Design review of a nanobody against bacterial BolA

The target was BolA, a bacterial DNA-binding transcriptional regulator. The site consisted of an exposed strand, the helix lying beside it and a second helix just past the strand's end.

Target sequence: MTTTTTRKDSIQSKLLHALAPVHLDVENESRMHSVPVGSETHFKVLVVSEAFRGLSPVERHRRVNEILREEFRAGLHALTIRAMTPDEWERQGGAGFQSPACLGGSKADPGAKSG

Starting nanobody: QVQLVESGGGLVQAGGSLRLSCAASGNVFSGNTVGWYRQTPGSQRELVATIRFSASGTAGNTNYVDSVKGRFTISGDNAKNTVYLQMSSLKPEDTAVYYCNLEIYDERYFEFSQYWGQGTQVTVSS

The predicted pose of the binder on its target:
Amino acid sequence: MTTTTTRKDSIQSKLLHALAPVHLDVENESRMHSVPVGSETHFKVLVVSEAFRGLSPVERHRRVNEILREEFRAGLHALTIRAMTPDEWERQGGAGFQSPACLGGSKADPGAKSG
Amino acid sequence: QVQLVESGGGLVQAGGSLRLSCAASGNVFSGNTVGWYRQTPGSQRELVATIRFSASGTAGNTNYVDSVKGRFTISGDNAKNTVYLQMSSLKPEDTAVYYCNLEIYDERYFEFSQYWGQGTQVTVSS
Repeated sequence: MTTTTTRKDSIQSKLLHALAPVHLDVENESRMHSVPVGSETHFKVLVVSEAFRGLSPVERHRRVNEILREEFRAGLHALTIRAMTPDEWERQGGAGFQSPACLGGSKADPGAKSG
Repeated sequence: QVQLVESGGGLVQAGGSLRLSCAASGNVFSGNTVGWYRQTPGSQRELVATIRFSASGTAGNTNYVDSVKGRFTISGDNAKNTVYLQMSSLKPEDTAVYYCNLEIYDERYFEFSQYWGQGTQVTVSS
């Protein structure tokens, strides 16, 4: 466990602790926006947890917002979160997180098609 | 991408009024919820009011925290990509940075997105 104060690390640690997910991806998307290099203002999160079972989409959203309240206080500008149960994730093709429209990437991924 | 810009803050005497605006970079409100939040130093960001837009872009349900009911009114003009917070009977306790928030849900992917503006300062003097 790192003691750095990066927002990626903080989001990852808090979600792991609160939701015990079977799958968690945290991606800093700040470079896709007109912000300084190294910014931590825009994140995308995929979190798969049994803790979401029986919760409506709104309830899942509220749960995540409560967990990450300090991050929004500290300057998180945008958060996109996919919050699923393991069953829901498997029905969505959970063996891989793939987007055909981006040929293996959706954002300014150096390995994806330029421009 | 989505950008939200708040304006209309400033210094006002207790009992006075201000109108805050939240302008979006495009037509992003239809089918979504827009809210105003506020934050004082050392405190967490607190909800003030929300407004939900129908899929056709008509402003609909509003909600308010108890401390502002009867004094603040949230409204929207989707044609102008703008949501307003009309604040009346202002009290020193309303002093805060006010933030606009947009929540988008994409049920195809179980995906919630939220976007925040940079905030506008409201200062209420006695």

All structures and outcomes described here were computed, and none was measured in an experiment. Residues are numbered sequentially along each chain, without an antibody numbering scheme.

In the starting model, the nanobody's CDR3 ran alongside the target strand. Binder residues F110, F112, Q114 and framework W116 formed backbone hydrogen bonds with target A83, I81, L79 and H77, respectively. Every substitution fell in CDR3, and each variant was built on and compared with the reference, meaning the best design up to that point.

1. D106N/Y109R/Q114N was predicted to diminish binding. In the starting design, D106 had no steady contact, Y109 rested against target R82, and Q114 lay against target H61 and F72 while hydrogen bonding to N65. The variant could not be placed reliably, so its contacts were unknown. The shorter asparagine may have reached the helix less well, but its effect could not be separated from the others.

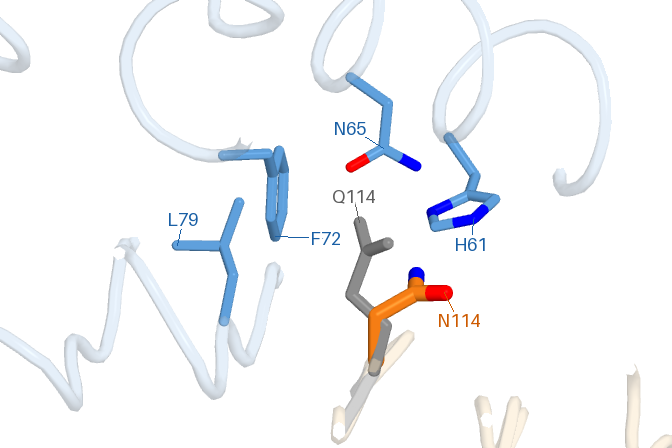
Q114N near target H61, N65, F72 and L79, with the old side chain in gray, the new one in orange and target residues in blue. The close-ups each come from a single predicted structure, whose polar contacts are dashed; a bond that most other predictions lack is treated as absent in the text.

2. Y109F was predicted to be tolerated, with no real change in binding. Tyrosine had leaned on target R82, whereas phenylalanine only grazed it. Neither the hydroxyl nor close ring contact with that arginine appeared to contribute much. The starting design remained the reference.

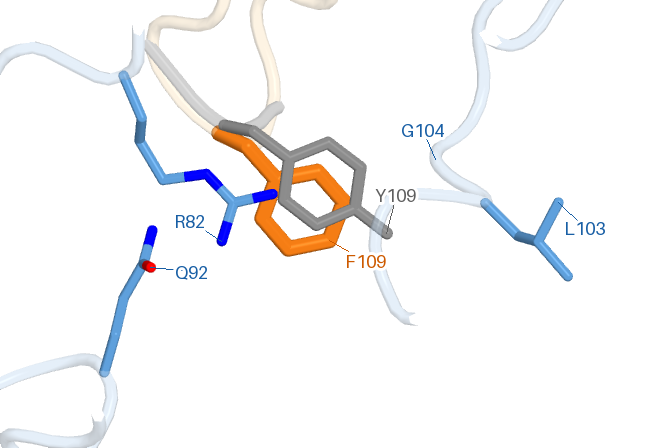
Y109F with target R82, Q92, L103 and G104.

3. With Y105F/F112T/Q114E, predicted binding was much weaker. Binder Y105 had touched target P57, F112 had covered target P57, V58 and H61, and Q114 had met the same helix at H61 and N65. No dependable binding arrangement emerged for the variant. Altering all three helix-facing side chains together may have removed too much support, although no single substitution could be blamed.

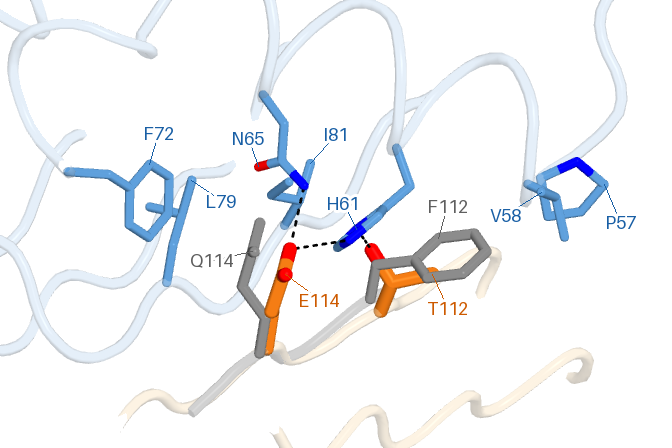
Q114E and F112T with target P57, V58, H61, N65 and F72.

4. F112G/S113L/Q114S was computed to be unfavorable. It removed the ring at binder position 112, replaced the serine that hydrogen bonded to target T80 with a bulkier nonpolar residue, and shortened the side chain that had reached target H61, N65 and F72. Any of these could have mattered, and the modelled complex was too uncertain to distinguish among them.

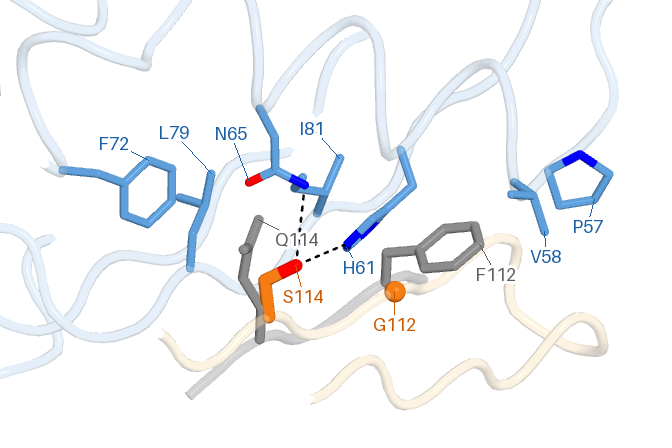
Q114S and F112G with target P57, V58, H61, N65, L79 and I81.

5. E107L/R108D/Q114E left predicted binding about the same. L107 reached target P57, where the glutamate had made no steady contact, while D108 only brushed target Q92 in place of the earlier backbone hydrogen bond. E114 kept the contact with target F72 and the backbone pairing with L79, and hydrogen bonded to H61 and N65. Binder Y105 also gained contacts with target V58 and H61. Glutamate has the reach of glutamine, which probably let it fill a similar role, though gains and losses may have cancelled. These substitutions were not carried forward.

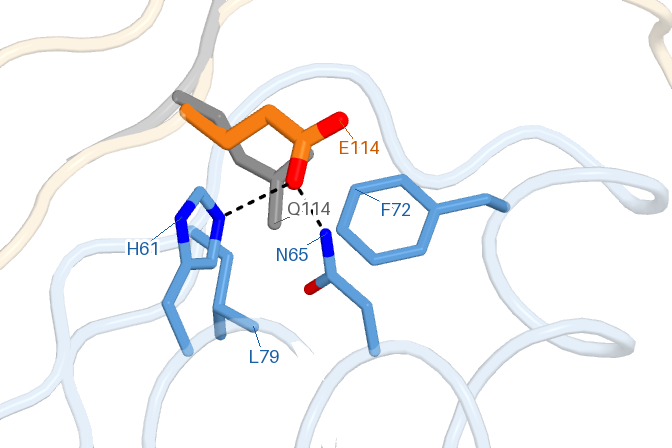
Q114E with target H61, N65, F72 and L79.

6. F112G alone was computed to be neutral, and the reference stayed unchanged. Glycine gave up the ring's contacts with target P57, V58 and H61 but preserved the backbone hydrogen bond to I81. Binder Y105 picked up V58 and H61 on the target, possibly compensating. The large ring therefore seemed dispensable, and its removal alone did not account for variant 4.

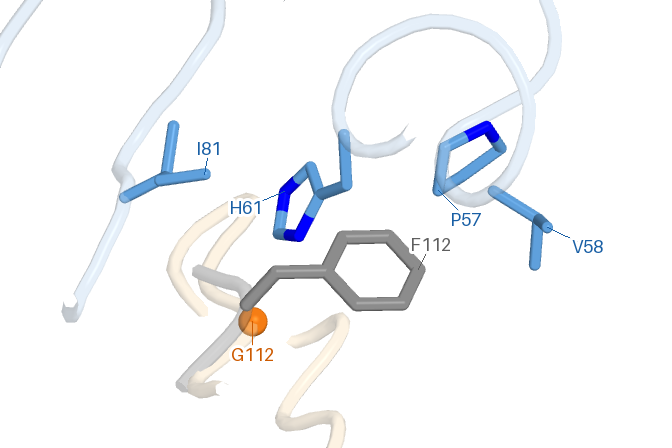
F112G with target P57, V58, H61 and I81.

7. D106N/Y109A/F110Y was predicted to boost binding and became the reference. N106, like the aspartate, had no steady contact. A109 exchanged ring contact with target R82 for a hydrogen bond from its own backbone, and Y110 kept the phenylalanine's partners, target A83, M84, E88 and Q92. The nanobody shifted, bringing its Y105, E107 and F112 against target H61, P57 and V64, respectively. It lost the salt bridge from E111 to target R82 and the backbone hydrogen bond from framework S43 to target R73. The benefit may have come from this reseating, but no substitution was isolated as its cause.

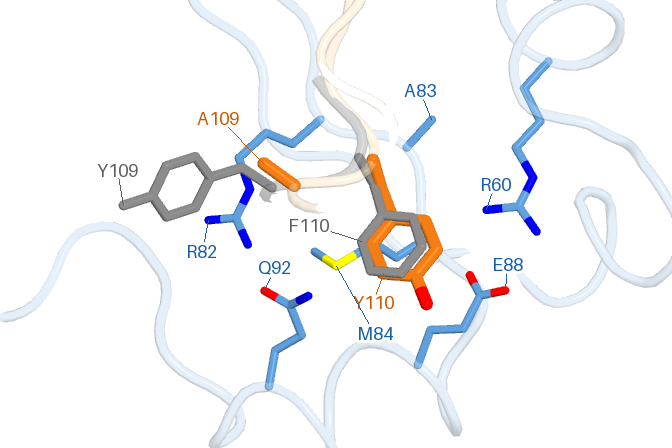
F110Y and Y109A with target R82, A83, M84, E88 and Q92.

8. Y110M/Q114S/Y115E was predicted to be severely damaging. In the reference, Y110 lay against target M84, E88 and Q92, Q114 spanned target H61, N65 and F72, and Y115 covered target A78. The variant had no trustworthy placement. Losing aromatic surface near both ends of the paired segment while shortening residue 114 plausibly left too little to hold it.

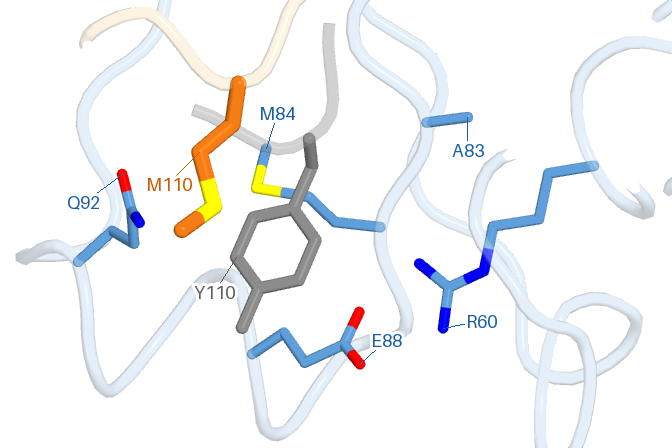
Y110M, with the variant laid onto the earlier design's pose, beside target A83, M84, E88 and Q92.

9. Predicted binding was weaker for R108K/A109L/E111Y. K108 and L109 retained their backbone hydrogen bonds to target Q92 and R82, and Y111 kept the glutamate's contacts with target T80 and R82 while adding F97. Elsewhere, binder Q1 lost target H33 and binder F112 lost target V64. Those losses, or the removal of a negative charge beside R82, may have outweighed the added aromatic contact.

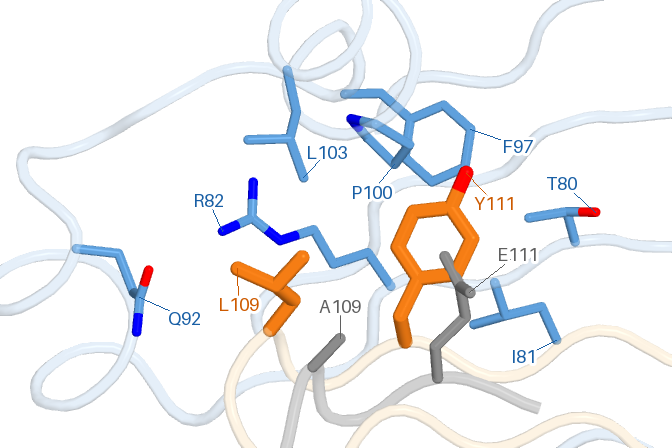
E111Y and A109L with target T80, R82, Q92 and F97.

10. A109M/Y110F/F112I was computed to be unfavorable. M109 lost the backbone hydrogen bond to target R82 and scarcely met that residue. F110 matched the tyrosine's contacts, while I112 kept target H61 and the backbone pairing but lost side-chain contact with V64 and I81. Binder E111 regained its salt bridge, yet E103 parted from target H61 and E107 from target P57. A looser fit against the helix was a possible explanation.

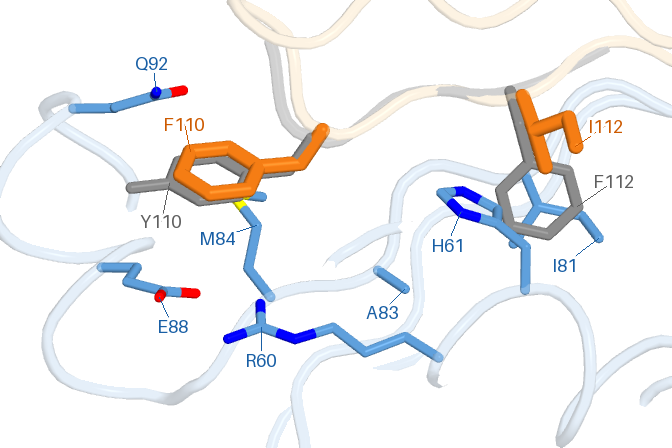
Y110F and F112I with target H61, I81, M84, E88 and Q92.

11. Q114N on its own was predicted to diminish binding. Asparagine kept the backbone pairing with target L79 and hydrogen bonded to H61, but lost the glutamine's packing against H61 and F72 and its bond to N65. Binder E103 also lost target H61, and E107 lost target P57. Since both side chains end in an amide, the result pointed to length: being one methylene shorter apparently disturbed both this residue's contacts and those nearby.

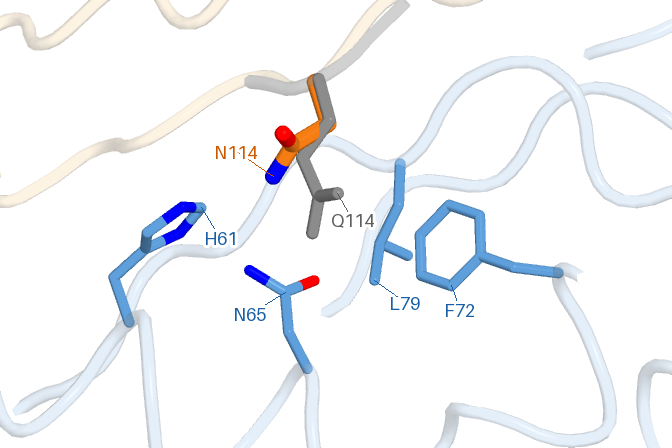
Q114N with target H61, N65, F72 and L79.

12. For Y110W/E111I/F112M, predicted binding was far weaker. Y110 had sat by target M84, E88 and Q92, E111 across target T80 and R82, and F112 against target H61, V64 and I81. No reliable complex was obtained. Tryptophan may have been too bulky, and isoleucine offered no charge to complement R82, but neither explanation was tested separately.

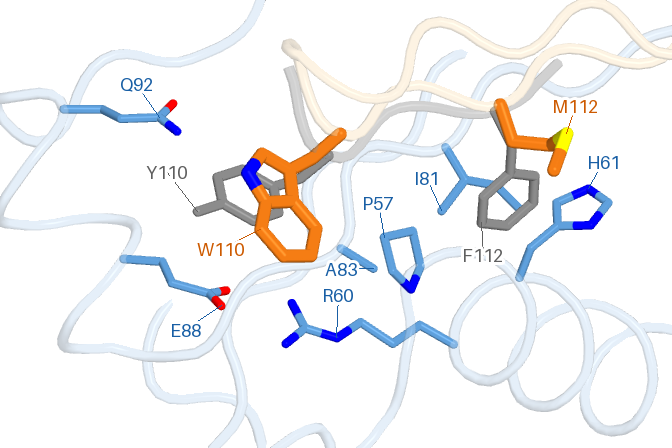
Y110W and F112M with target H61, I81, A83, E88 and Q92.

13. E107S/A109Q/S113P was computed to be strongly unfavorable. The replaced residues had contacted target P57, R82 and T80, respectively, and the variant's position on the target was left unresolved. Proline was a reasonable suspect, because it lacks serine's hydroxyl and constrains the backbone, here between residues paired with the target strand. The accompanying substitutions could also have contributed.

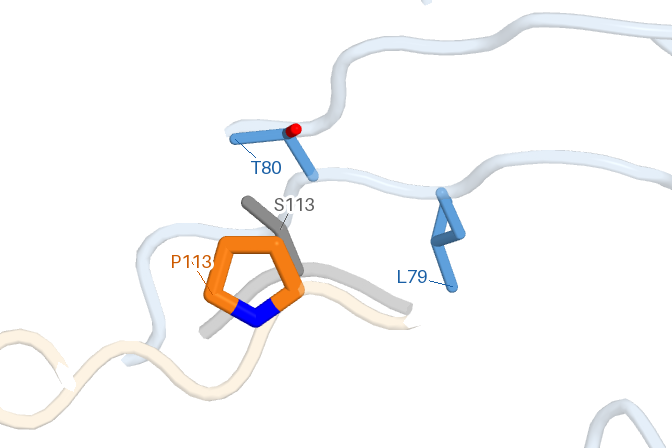
S113P, with the variant laid onto the earlier design's pose, beside target L79 and T80.

14. A109R/F112V/S113T was predicted to be advantageous, and all three substitutions entered the reference. R109 kept the backbone hydrogen bond to target R82 despite bringing a like charge close to it. V112 retained target H61 and the backbone pairing with I81 while giving up side-chain contact with V64 and I81, and T113 engaged target T80 as serine had. Binder Y105 lost target H61, and E107 lost target P57. The contacts did not explain the gain. Valine and threonine are beta-branched and favor extended backbones, so they may have steadied the segment, although branching at 112 had not been sufficient in variant 10.

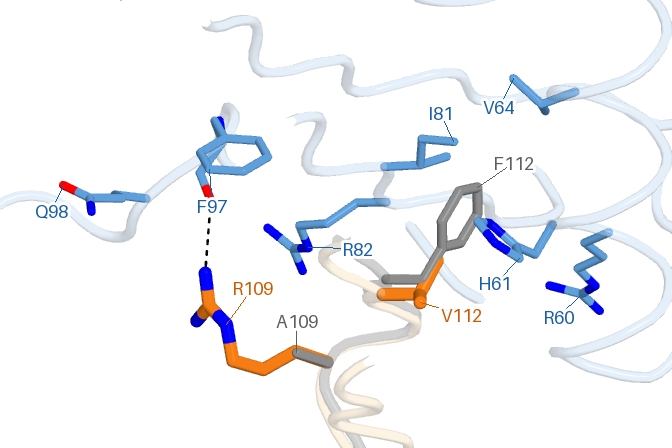
F112V and A109R with target H61, V64, I81 and R82.

15. Y105I was predicted to boost binding and was carried forward. Isoleucine lay against target V58, as the tyrosine had in the reference, and binder Q114 gained a hydrogen bond to target H61. The improvement belonged to this one substitution. A compact aliphatic side chain may have suited the nonpolar valine while leaving room for the glutamine to engage the histidine.

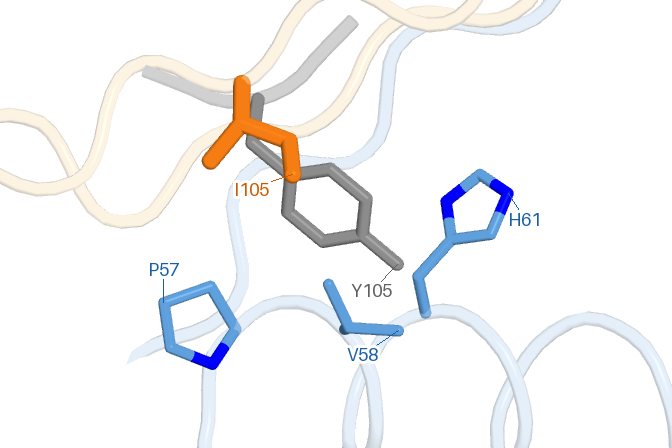
Y105I with target P57, V58 and H61.

16. R109Q/Y110H/V112S was predicted to diminish binding sharply. R109 had bonded through its backbone to target R82, Y110 had rested on target M84, E88 and Q92, and V112 had met target H61. The new contacts could not be modelled with confidence. A smaller, more polar ring at 110 and a weaker strand former at 112 may together have undermined the pairing.

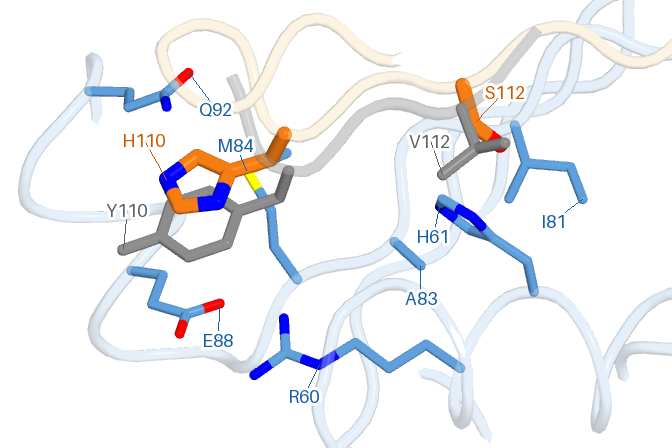
Y110H and V112S with target H61, I81, M84, E88 and Q92.

17. Y110W/E111T/T113I was predicted to be highly damaging. It enlarged the ring beside target M84, E88 and Q92, removed the acid next to target R82, and replaced the threonine that hydrogen bonded to target T80 with a nonpolar residue. The variant found no well-defined position. Both new residues at 111 and 113 were beta-branched, which suggested that strand preference alone could not offset the other changes.

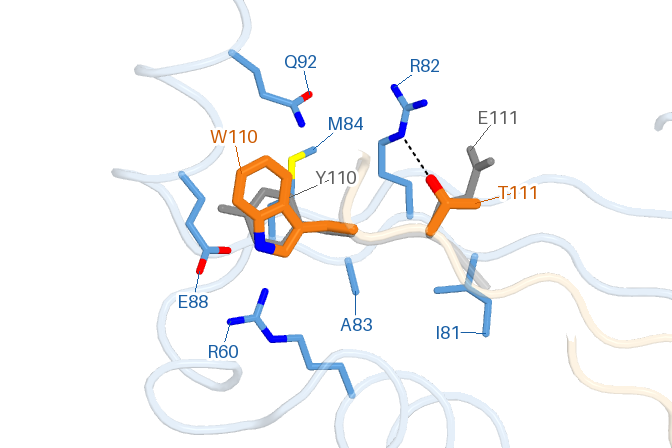
Y110W and E111T with target R82, A83, M84, E88 and Q92.

The best design was variant 15, which carried Y105I/D106N/Y109R/F110Y/F112V/S113T relative to the start. Its predicted binding was far stronger than that of the starting nanobody, although confidence in the modelled interface was only moderate.

Final nanobody: QVQLVESGGGLVQAGGSLRLSCAASGNVFSGNTVGWYRQTPGSQRELVATIRFSASGTAGNTNYVDSVKGRFTISGDNAKNTVYLQMSSLKPEDTAVYYCNLEIINERRYEVTQYWGQGTQVTVSS

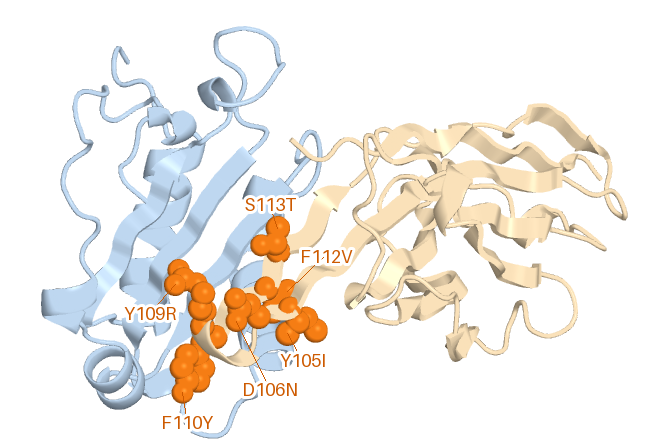
The whole final complex, with the target in pale blue, the binder in pale orange and side chains that differ from the start as orange spheres.

Overall, the predictions favored an extended binder segment whose backbone at 110, 112, 114 and 116 paired with target A83, I81, L79 and H77. They favored tyrosine or phenylalanine at 110 against target M84, E88 and Q92, and a polar side chain of glutamine's length at 114 near target H61. Isoleucine was preferred to tyrosine at 105, beside target V58. The better designs also kept glutamate at 111 near target R82, serine or threonine at 113 against target T80, and tyrosine at 115 over target A78. Position 112 needed no large ring and ended as valine, while 109 bonded through its backbone and accommodated alanine or arginine.

The clearest substitution to avoid, on these predictions, was shortening 114 to asparagine. Tryptophan, histidine or methionine at 110, loss of the acid at 111, leucine, isoleucine or proline at 113, and serine at 114 appeared only in variants with weaker predicted binding, but always alongside other substitutions, so those cautions were less certain.